# Mutating a minibinder against a CutC homolog

The target was the copper homeostasis protein CutC homolog from Bacteroidota.

Target sequence: MVEVEICIDCTEEEAALANASAALEGGAHRIECCSHMDVGGLTVAPSILAQIKSLVGSKVEVLAMVRPHEGGFHYALPEKHLIIEQAEAAVDAGADGIVFGALSGASIDHLLVSHLMHLAETEGIQTTFHRAFDVLTDPDQAAQELSELGVDRILTAGASWESGDSAANSLHRLSHYIGTAHDIEWVIGGGVSPSNVNQILTSIPEGNISMHAYSSLLVEGRTNSKLVAQFVREVASY

Starting binder sequence: MSRRVEREARKLEEAFQRYQRREERRYDRLLERYREAERRGGSSERARRLAERMAEVQVFMALMLQYYRRKMKKLGRRR

Computed backbone of the complex, before any changes:
Amino acid sequence: MVEVEICIDCTEEEAALANASAALEGGAHRIECCSHMDVGGLTVAPSILAQIKSLVGSKVEVLAMVRPHEGGFHYALPEKHLIIEQAEAAVDAGADGIVFGALSGASIDHLLVSHLMHLAETEGIQTTFHRAFDVLTDPDQAAQELSELGVDRILTAGASWESGDSAANSLHRLSHYIGTAHDIEWVIGGGVSPSNVNQILTSIPEGNISMHAYSSLLVEGRTNSKLVAQFVREVASY
Amino acid sequence: MSRRVEREARKLEEAFQRYQRREERRYDRLLERYREAERRGGSSERARRLAERMAEVQVFMALMLQYYRRKMKKLGRRR
């Protein structure tokens, strides 16, 4: 079964709870909680995360974005310290998983990722390496390293980060990832919608995948439960 | 303290000890490479990068120790 992950905007408390409720009502399996979606998603406030977890309970898995600023993914040591603190706060607030990404040179930041993986294993929570993966020029090597570190999921559009290309326009690279890295759950995002998800699914090989949507599920800036339900139905019909 | 809490405490301690031994070995390997770079009179950039990695290991180890202490303290309150 292909699972559905919905990104929700959690910048403000009232909207965050409404968005989480809409994802639950629509039948999402997982939510990715982010603040400041206008810059691609940053760390969510722990108090908001705790309220979302209380609202959805065990019915929906709650993932917390850990991304301290809108800049790039090469971090100085004080920023790595902040990432660790934010991950710990997300776990303390009840997150079922953390979403993170960090680079060192042309590779993943192995030391920081290893630290976060130890935290996650100790707490029994899930891990996703986010779209920092799409910055890398050797993604096969990175996927191998992440798999060896035990990371559960990689979120990708299948295209380079700077290109801005959608998943629907990157089917050949997505097919390559799914066909060569079997130990990773590939979370496919970037322009995914109820109207194109079936075409994406039929155009890529079967494998360990989830579908991820955000902007296509909004009405007036809020997650819409009917669009979520439509998306879930399109994925389930596959 | 119940048997379940005692088992959880032991699991936490064992996890921390594995982490600490792993990171101590990483630090020792970096220190050896740092000393080798200095002996050869090599680029200050290589020595600087190695020193930065050593500092990161130390910071991360301290953060993990703080995390472990918080978890053990919280577990003790559940007695």

All structures and binding outcomes below were estimated by computation, and none was measured.

## Design 1: Arg70Lys

According to the prediction, the Arg70Lys variant bound the target worse than the parent sequence (the best so far, initially the starting binder). Lysine kept arginine's salt bridge to target Glu88 and added one to target Asp92, while binder Leu63 lost contact with target Ile84. The extra charge pair may not have repaid the lost packing. Mutations were carried forward only when they improved the prediction, so Arg70 stayed.

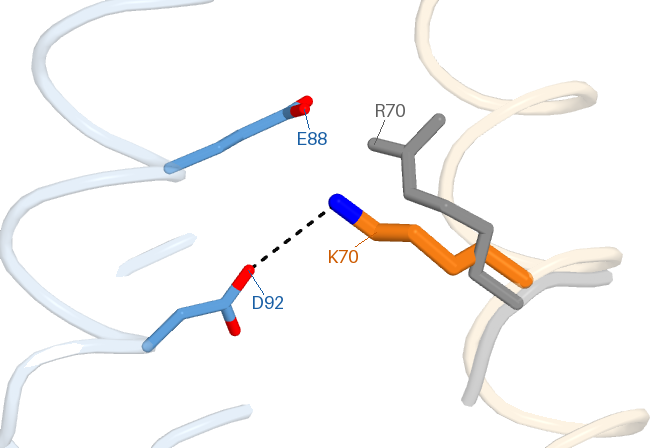
Arg70Lys beside target Glu88 and Asp92, with the old side chain gray, the new one orange and target residues blue. Only one of the repeated predictions is pictured each time, with dashes for its possible hydrogen bonds; a bond that most other predictions lack is treated as absent in the text.

## Design 2: Phe60Thr/Met64His

The binder bearing Phe60Thr/Met64His was predicted to engage the target far less tightly than the parent sequence. No reliable complex emerged. In the binder's second helix, Phe60 had lain against target Lys80, Ile84, Leu111, Leu112 and His115, and Met64 against His115 and His118. Small, polar threonine probably could not cover that largely hydrophobic patch, although either mutation could have been responsible.

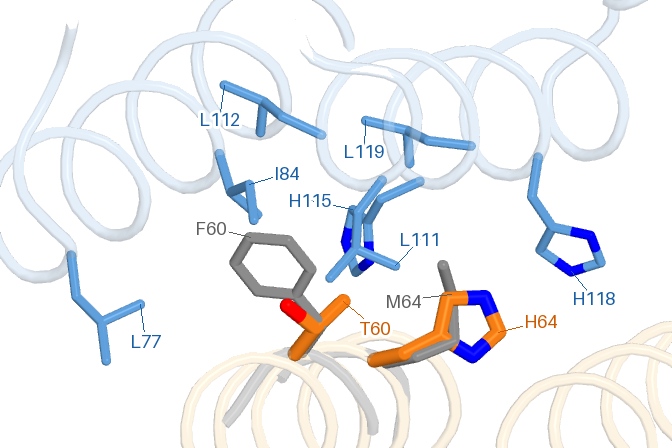
Phe60Thr/Met64His overlaid on the parent's pose, near target Ile84, Leu111, Leu112, His115 and His118.

## Design 3: Arg22Tyr

For the Arg22Tyr variant, predicted binding deteriorated. Arg22, in the binder's first helix, had hydrogen-bonded to target Ser114, whereas tyrosine only grazed Ser114 and His110. Binder Arg26 gained a hydrogen bond to target His110, but binder Leu63 lost contact with target Ile84. The rigid ring seemed a poor substitute for a long, flexible hydrogen-bond donor.

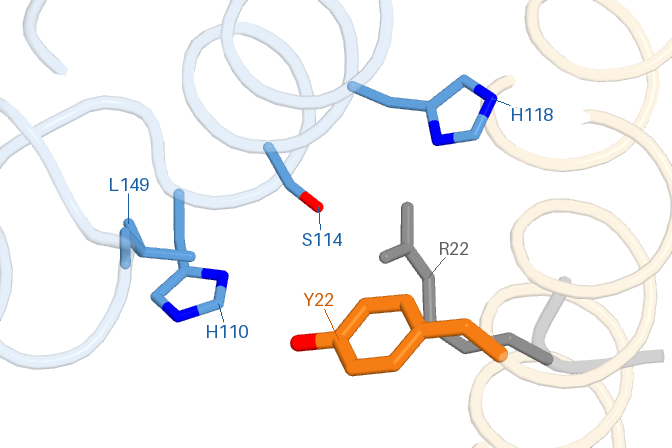
Arg22Tyr beside target His110, Ser114, His118 and Leu149.

## Design 4: Glu56Arg

With Glu56Arg in place, modelled binding was far worse than for the parent sequence. Glu56, in the binder's second helix, had rested against target Leu77 and Lys80 and formed a salt bridge with the lysine. The variant could not be placed with confidence, plausibly because the mutation removed that bridge and brought like charges together.

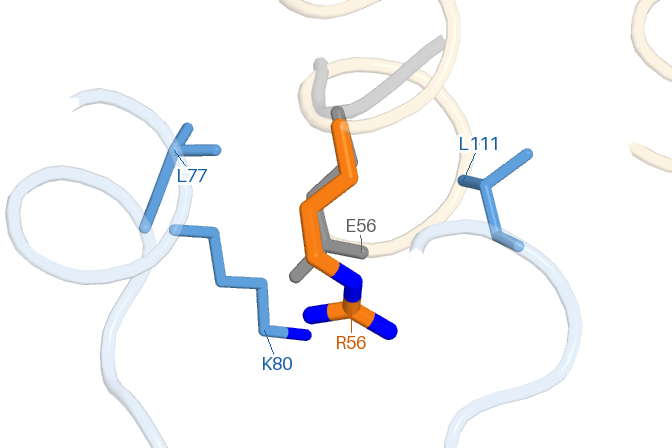
Glu56Arg overlaid on the parent's pose, near target Leu77, Lys80 and Leu111.

## Design 5: Glu56Met

Introducing Glu56Met brought a steep decline in predicted binding. Again the binder's position was uncertain. Methionine is uncharged and could in principle have suited target Leu77, so repulsion alone could not explain both results at this position. Their likely common cause was the missing salt bridge to target Lys80.

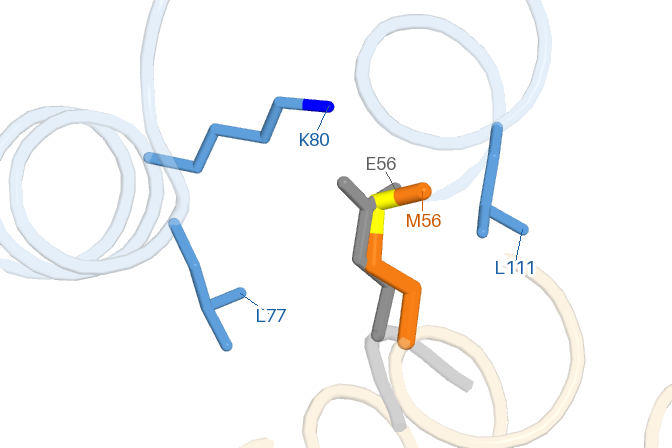
Glu56Met with target Leu77, Lys80 and Leu111.

## Design 6: Phe60Thr/Leu63Glu

The Phe60Thr/Leu63Glu variant seemed, by prediction, to bind far less strongly than the parent sequence. It gave no dependable binding arrangement. Besides removing the Phe60 ring, it put a charge where binder Leu63 had met target His81 and Ile84. Both mutations probably depleted hydrophobic packing, but their effects could not be separated.

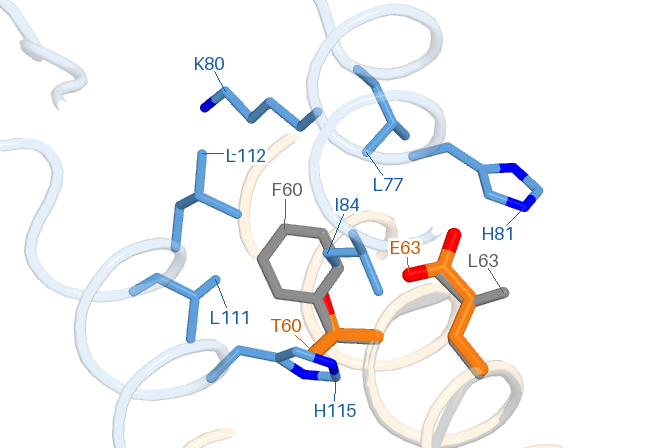
Phe60Thr/Leu63Glu overlaid on the parent's pose, near target His81, Ile84, Leu111 and Leu112.

## Design 7: Met64Ala

According to the prediction, the Met64Ala variant bound better than the parent sequence. Alanine made only faint contact with target His115 and His118, against which methionine had packed. However, binder Tyr19 now leaned on His115, and binder Arg26 hydrogen-bonded to target His110. Removing bulk may have let the first helix settle more favorably. This variant became the parent sequence.

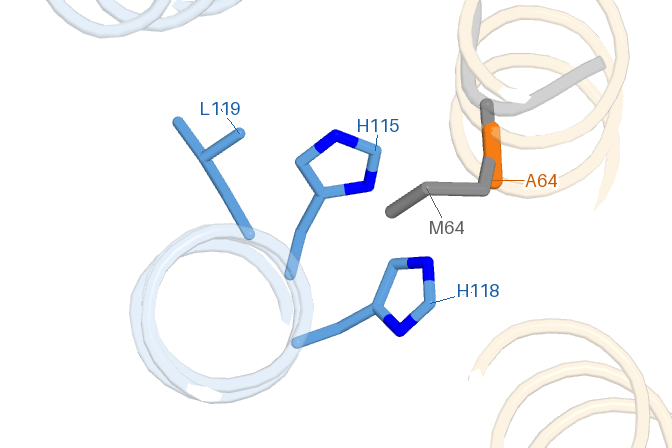
Met64Ala beside target His115, His118 and Leu119.

## Design 8: Arg26Phe/Leu30Val

The binder bearing Arg26Phe/Leu30Val was predicted to engage the target more tightly than the parent sequence. Phe26 gave up arginine's hydrogen bond to target His110 but lay against both His110 and Leu111, a surface suited to an aromatic ring. Neither leucine nor valine at binder position 30 touched the target consistently.

Binder Ala15, Phe16 and Tyr19 gained contacts with target Glu121, His118 and Ser114, respectively, while Tyr19 left target His115 and binder Glu56 left target Leu77. These shifts suggested a resettled first helix, though neither mutation was tested alone. Both joined Met64Ala in the parent sequence.

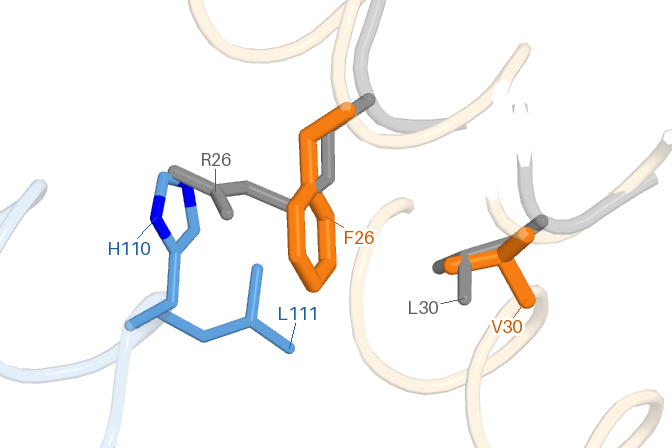
Arg26Phe/Leu30Val near target His110 and Leu111, with the previous binder overlaid on the new pose.

## Design 9: Arg22Tyr/Gly42Ala

For the Arg22Tyr/Gly42Ala variant, predicted binding deteriorated sharply. Arg22 had by now hydrogen-bonded to target Ser114, including its backbone, and touched Leu149. Tyrosine merely rested on Ser114. Binder Ala15, Phe16 and Glu23 lost contacts with target Glu121, His118 and His110, although binder Tyr19 and Glu56 regained earlier ones. Design 3 pointed to tyrosine as a likely cause, but the binder loop mutation Gly42Ala, which made no lasting target contact, could have contributed.

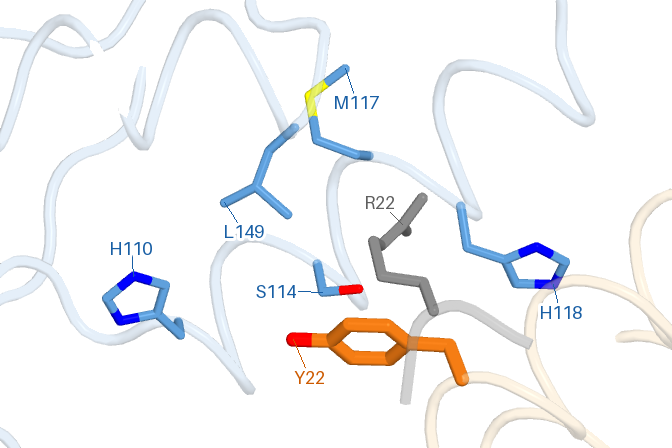
Arg22Tyr beside target His110, Ser114, Met117, His118 and Leu149.

## Design 10: Tyr19His/Lys71Gln

With Tyr19His/Lys71Gln in place, modelled binding was far worse than for the parent sequence. No trustworthy complex was obtained. Binder Tyr19 had covered target Ser114 and His118, while Lys71, in the second helix, had touched target Thr122 and formed a salt bridge with Glu123. Either the smaller ring or the lost charge might have mattered.

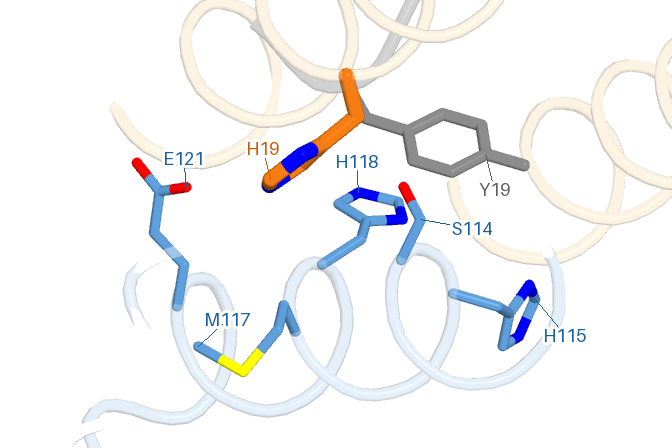
Tyr19His overlaid on the parent's pose, near target Ser114, His115, His118 and Glu121.

## Design 11: Ala15Leu/Arg79Ser

Introducing Ala15Leu/Arg79Ser brought essentially no shift in predicted binding. Leucine extended alanine's contact with target Glu121 to Thr122, and binder Leu63 met target His81, but binder Phe16 lost target His118. These changes may have cancelled out. The binder's terminal residue 79 made no sustained contact as arginine or serine.

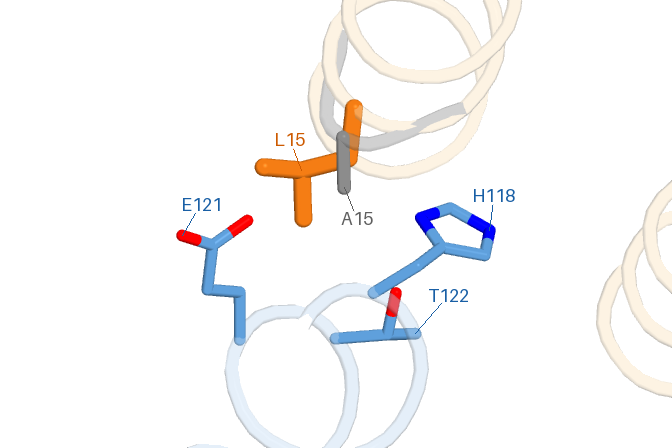
Ala15Leu beside target His118, Glu121 and Thr122.

## Design 12: Lys71Gln

The Lys71Gln variant seemed, by prediction, to bind far less strongly than the parent sequence. Its placement was unreliable, probably because neutral glutamine could not replace the salt bridge to target Glu123. This mutation alone was enough to account for design 10, leaving the effect of Tyr19His unknown.

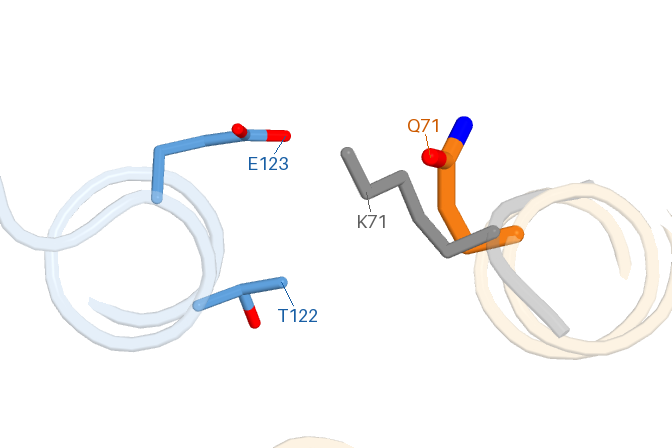
Lys71Gln overlaid on the parent's pose, near target Thr122 and Glu123.

## Design 13: Ala15Leu

According to the prediction, the Ala15Leu variant bound about as well as the parent sequence. Leucine again reached target Glu121 and Thr122, while binder Phe16 lost target His118 and binder Lys71 lost Thr122. The larger side chain apparently traded one contact for another. The similar outcome in design 11 suggested that Arg79Ser had mattered little.

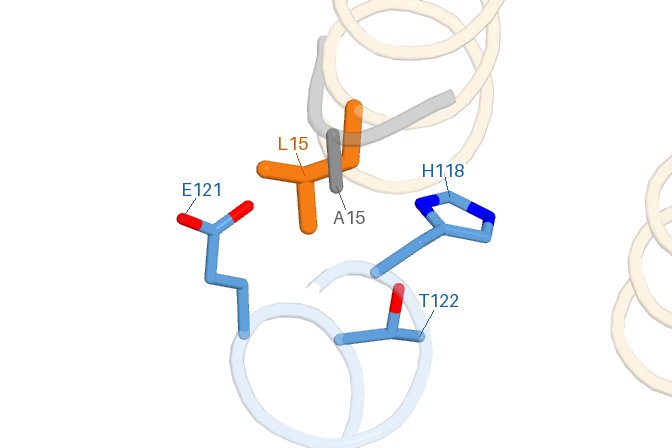
Ala15Leu with target His118, Glu121 and Thr122.

## Design 14: Phe16Tyr/Arg53His

The binder bearing Phe16Tyr/Arg53His was predicted to engage the target about as tightly as the parent sequence. Tyr16 preserved the aromatic contact with target His118. Binder Arg53 had only brushed target Ser104, His110 and Leu111, and histidine brushed just Leu111, so little appeared to be at stake there.

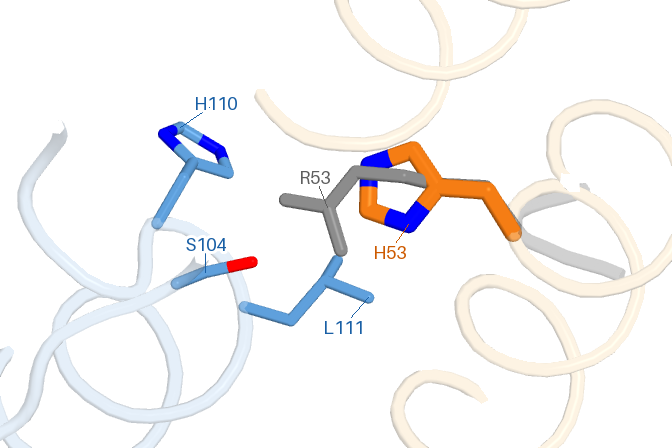
Arg53His beside target Ser104, His110 and Leu111.

## Design 15: Phe16Ile/Tyr67Phe

For the Phe16Ile/Tyr67Phe variant, predicted binding fell steeply. The complex could not be modelled reliably. Binder Tyr67 had lain against target Glu88, His118, Leu119 and Thr122 and hydrogen-bonded to Glu123. Phenylalanine lacks the hydroxyl for that bond, and Ile16 removed the ring that had met His118. Either loss could have been decisive.

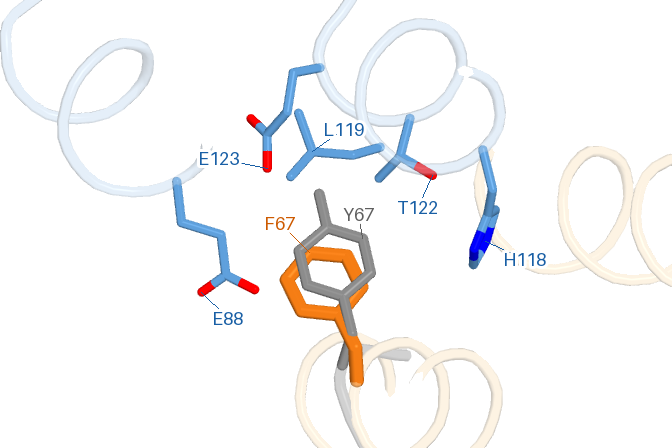
Tyr67Phe overlaid on the parent's pose, near target Glu88, His118, Leu119, Thr122 and Glu123.

## Design 16: Glu23Asp/Glu56Ile

With Glu23Asp/Glu56Ile in place, modelled binding was far worse than for the parent sequence. No clear binding position emerged. Isoleucine could not keep binder Glu56's salt bridge to target Lys80, a plausible cause given designs 4 and 5. The shorter aspartate may also have missed binder Glu23's hydrogen bonds to target His110 and Ser114.

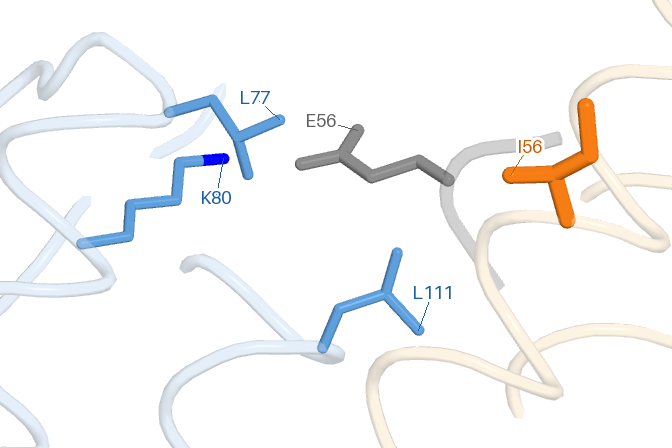
Glu56Ile overlaid on the parent's pose, near target Leu77, Lys80 and Leu111.

## What the target wants from a binder

The best design was design 8, carrying Arg26Phe/Leu30Val/Met64Ala. It had a confidently modelled interface and was predicted to bind better than the starting binder.

Final binder sequence: MSRRVEREARKLEEAFQRYQRREERFYDRVLERYREAERRGGSSERARRLAERMAEVQVFMALALQYYRRKMKKLGRRR

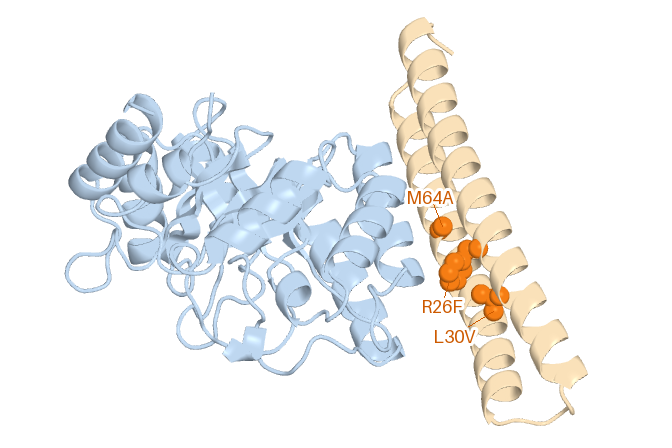
The final complex, with the target pale blue, the binder pale orange and side chains that differ from the start as orange spheres.

The predictions favored a hydrophobic center flanked by matched charges. Binder Phe60 covered the target patch around Ile84, Leu111 and Leu112, with binder Val57 and Phe26 also meeting Leu111. Around it, they favored a negative charge at binder position 56 for target Lys80, a positive one at 71 for target Glu123, and arginine over lysine at 70 for target Glu88. Binder Arg18 also paired with target Glu121, though it was never varied.

Near target His115 and His118, small alanine was preferred to methionine at binder position 64, while aromatic binder residues 16, 19 and 67 lay against His118. Long polar side chains, binder Arg22 and Glu23, supplied hydrogen bonds to target Ser114. Support for Phe60, Phe26, Glu23 and the rings at 16, 19 and 67 came only from contacts and paired mutations.

The predictions argued against removing the charge at binder position 56 or 71, placing tyrosine at 22 and, less certainly, putting a small polar residue at 60. The mutations tried at 15, 53 and 79 were tolerated but brought no predicted gain.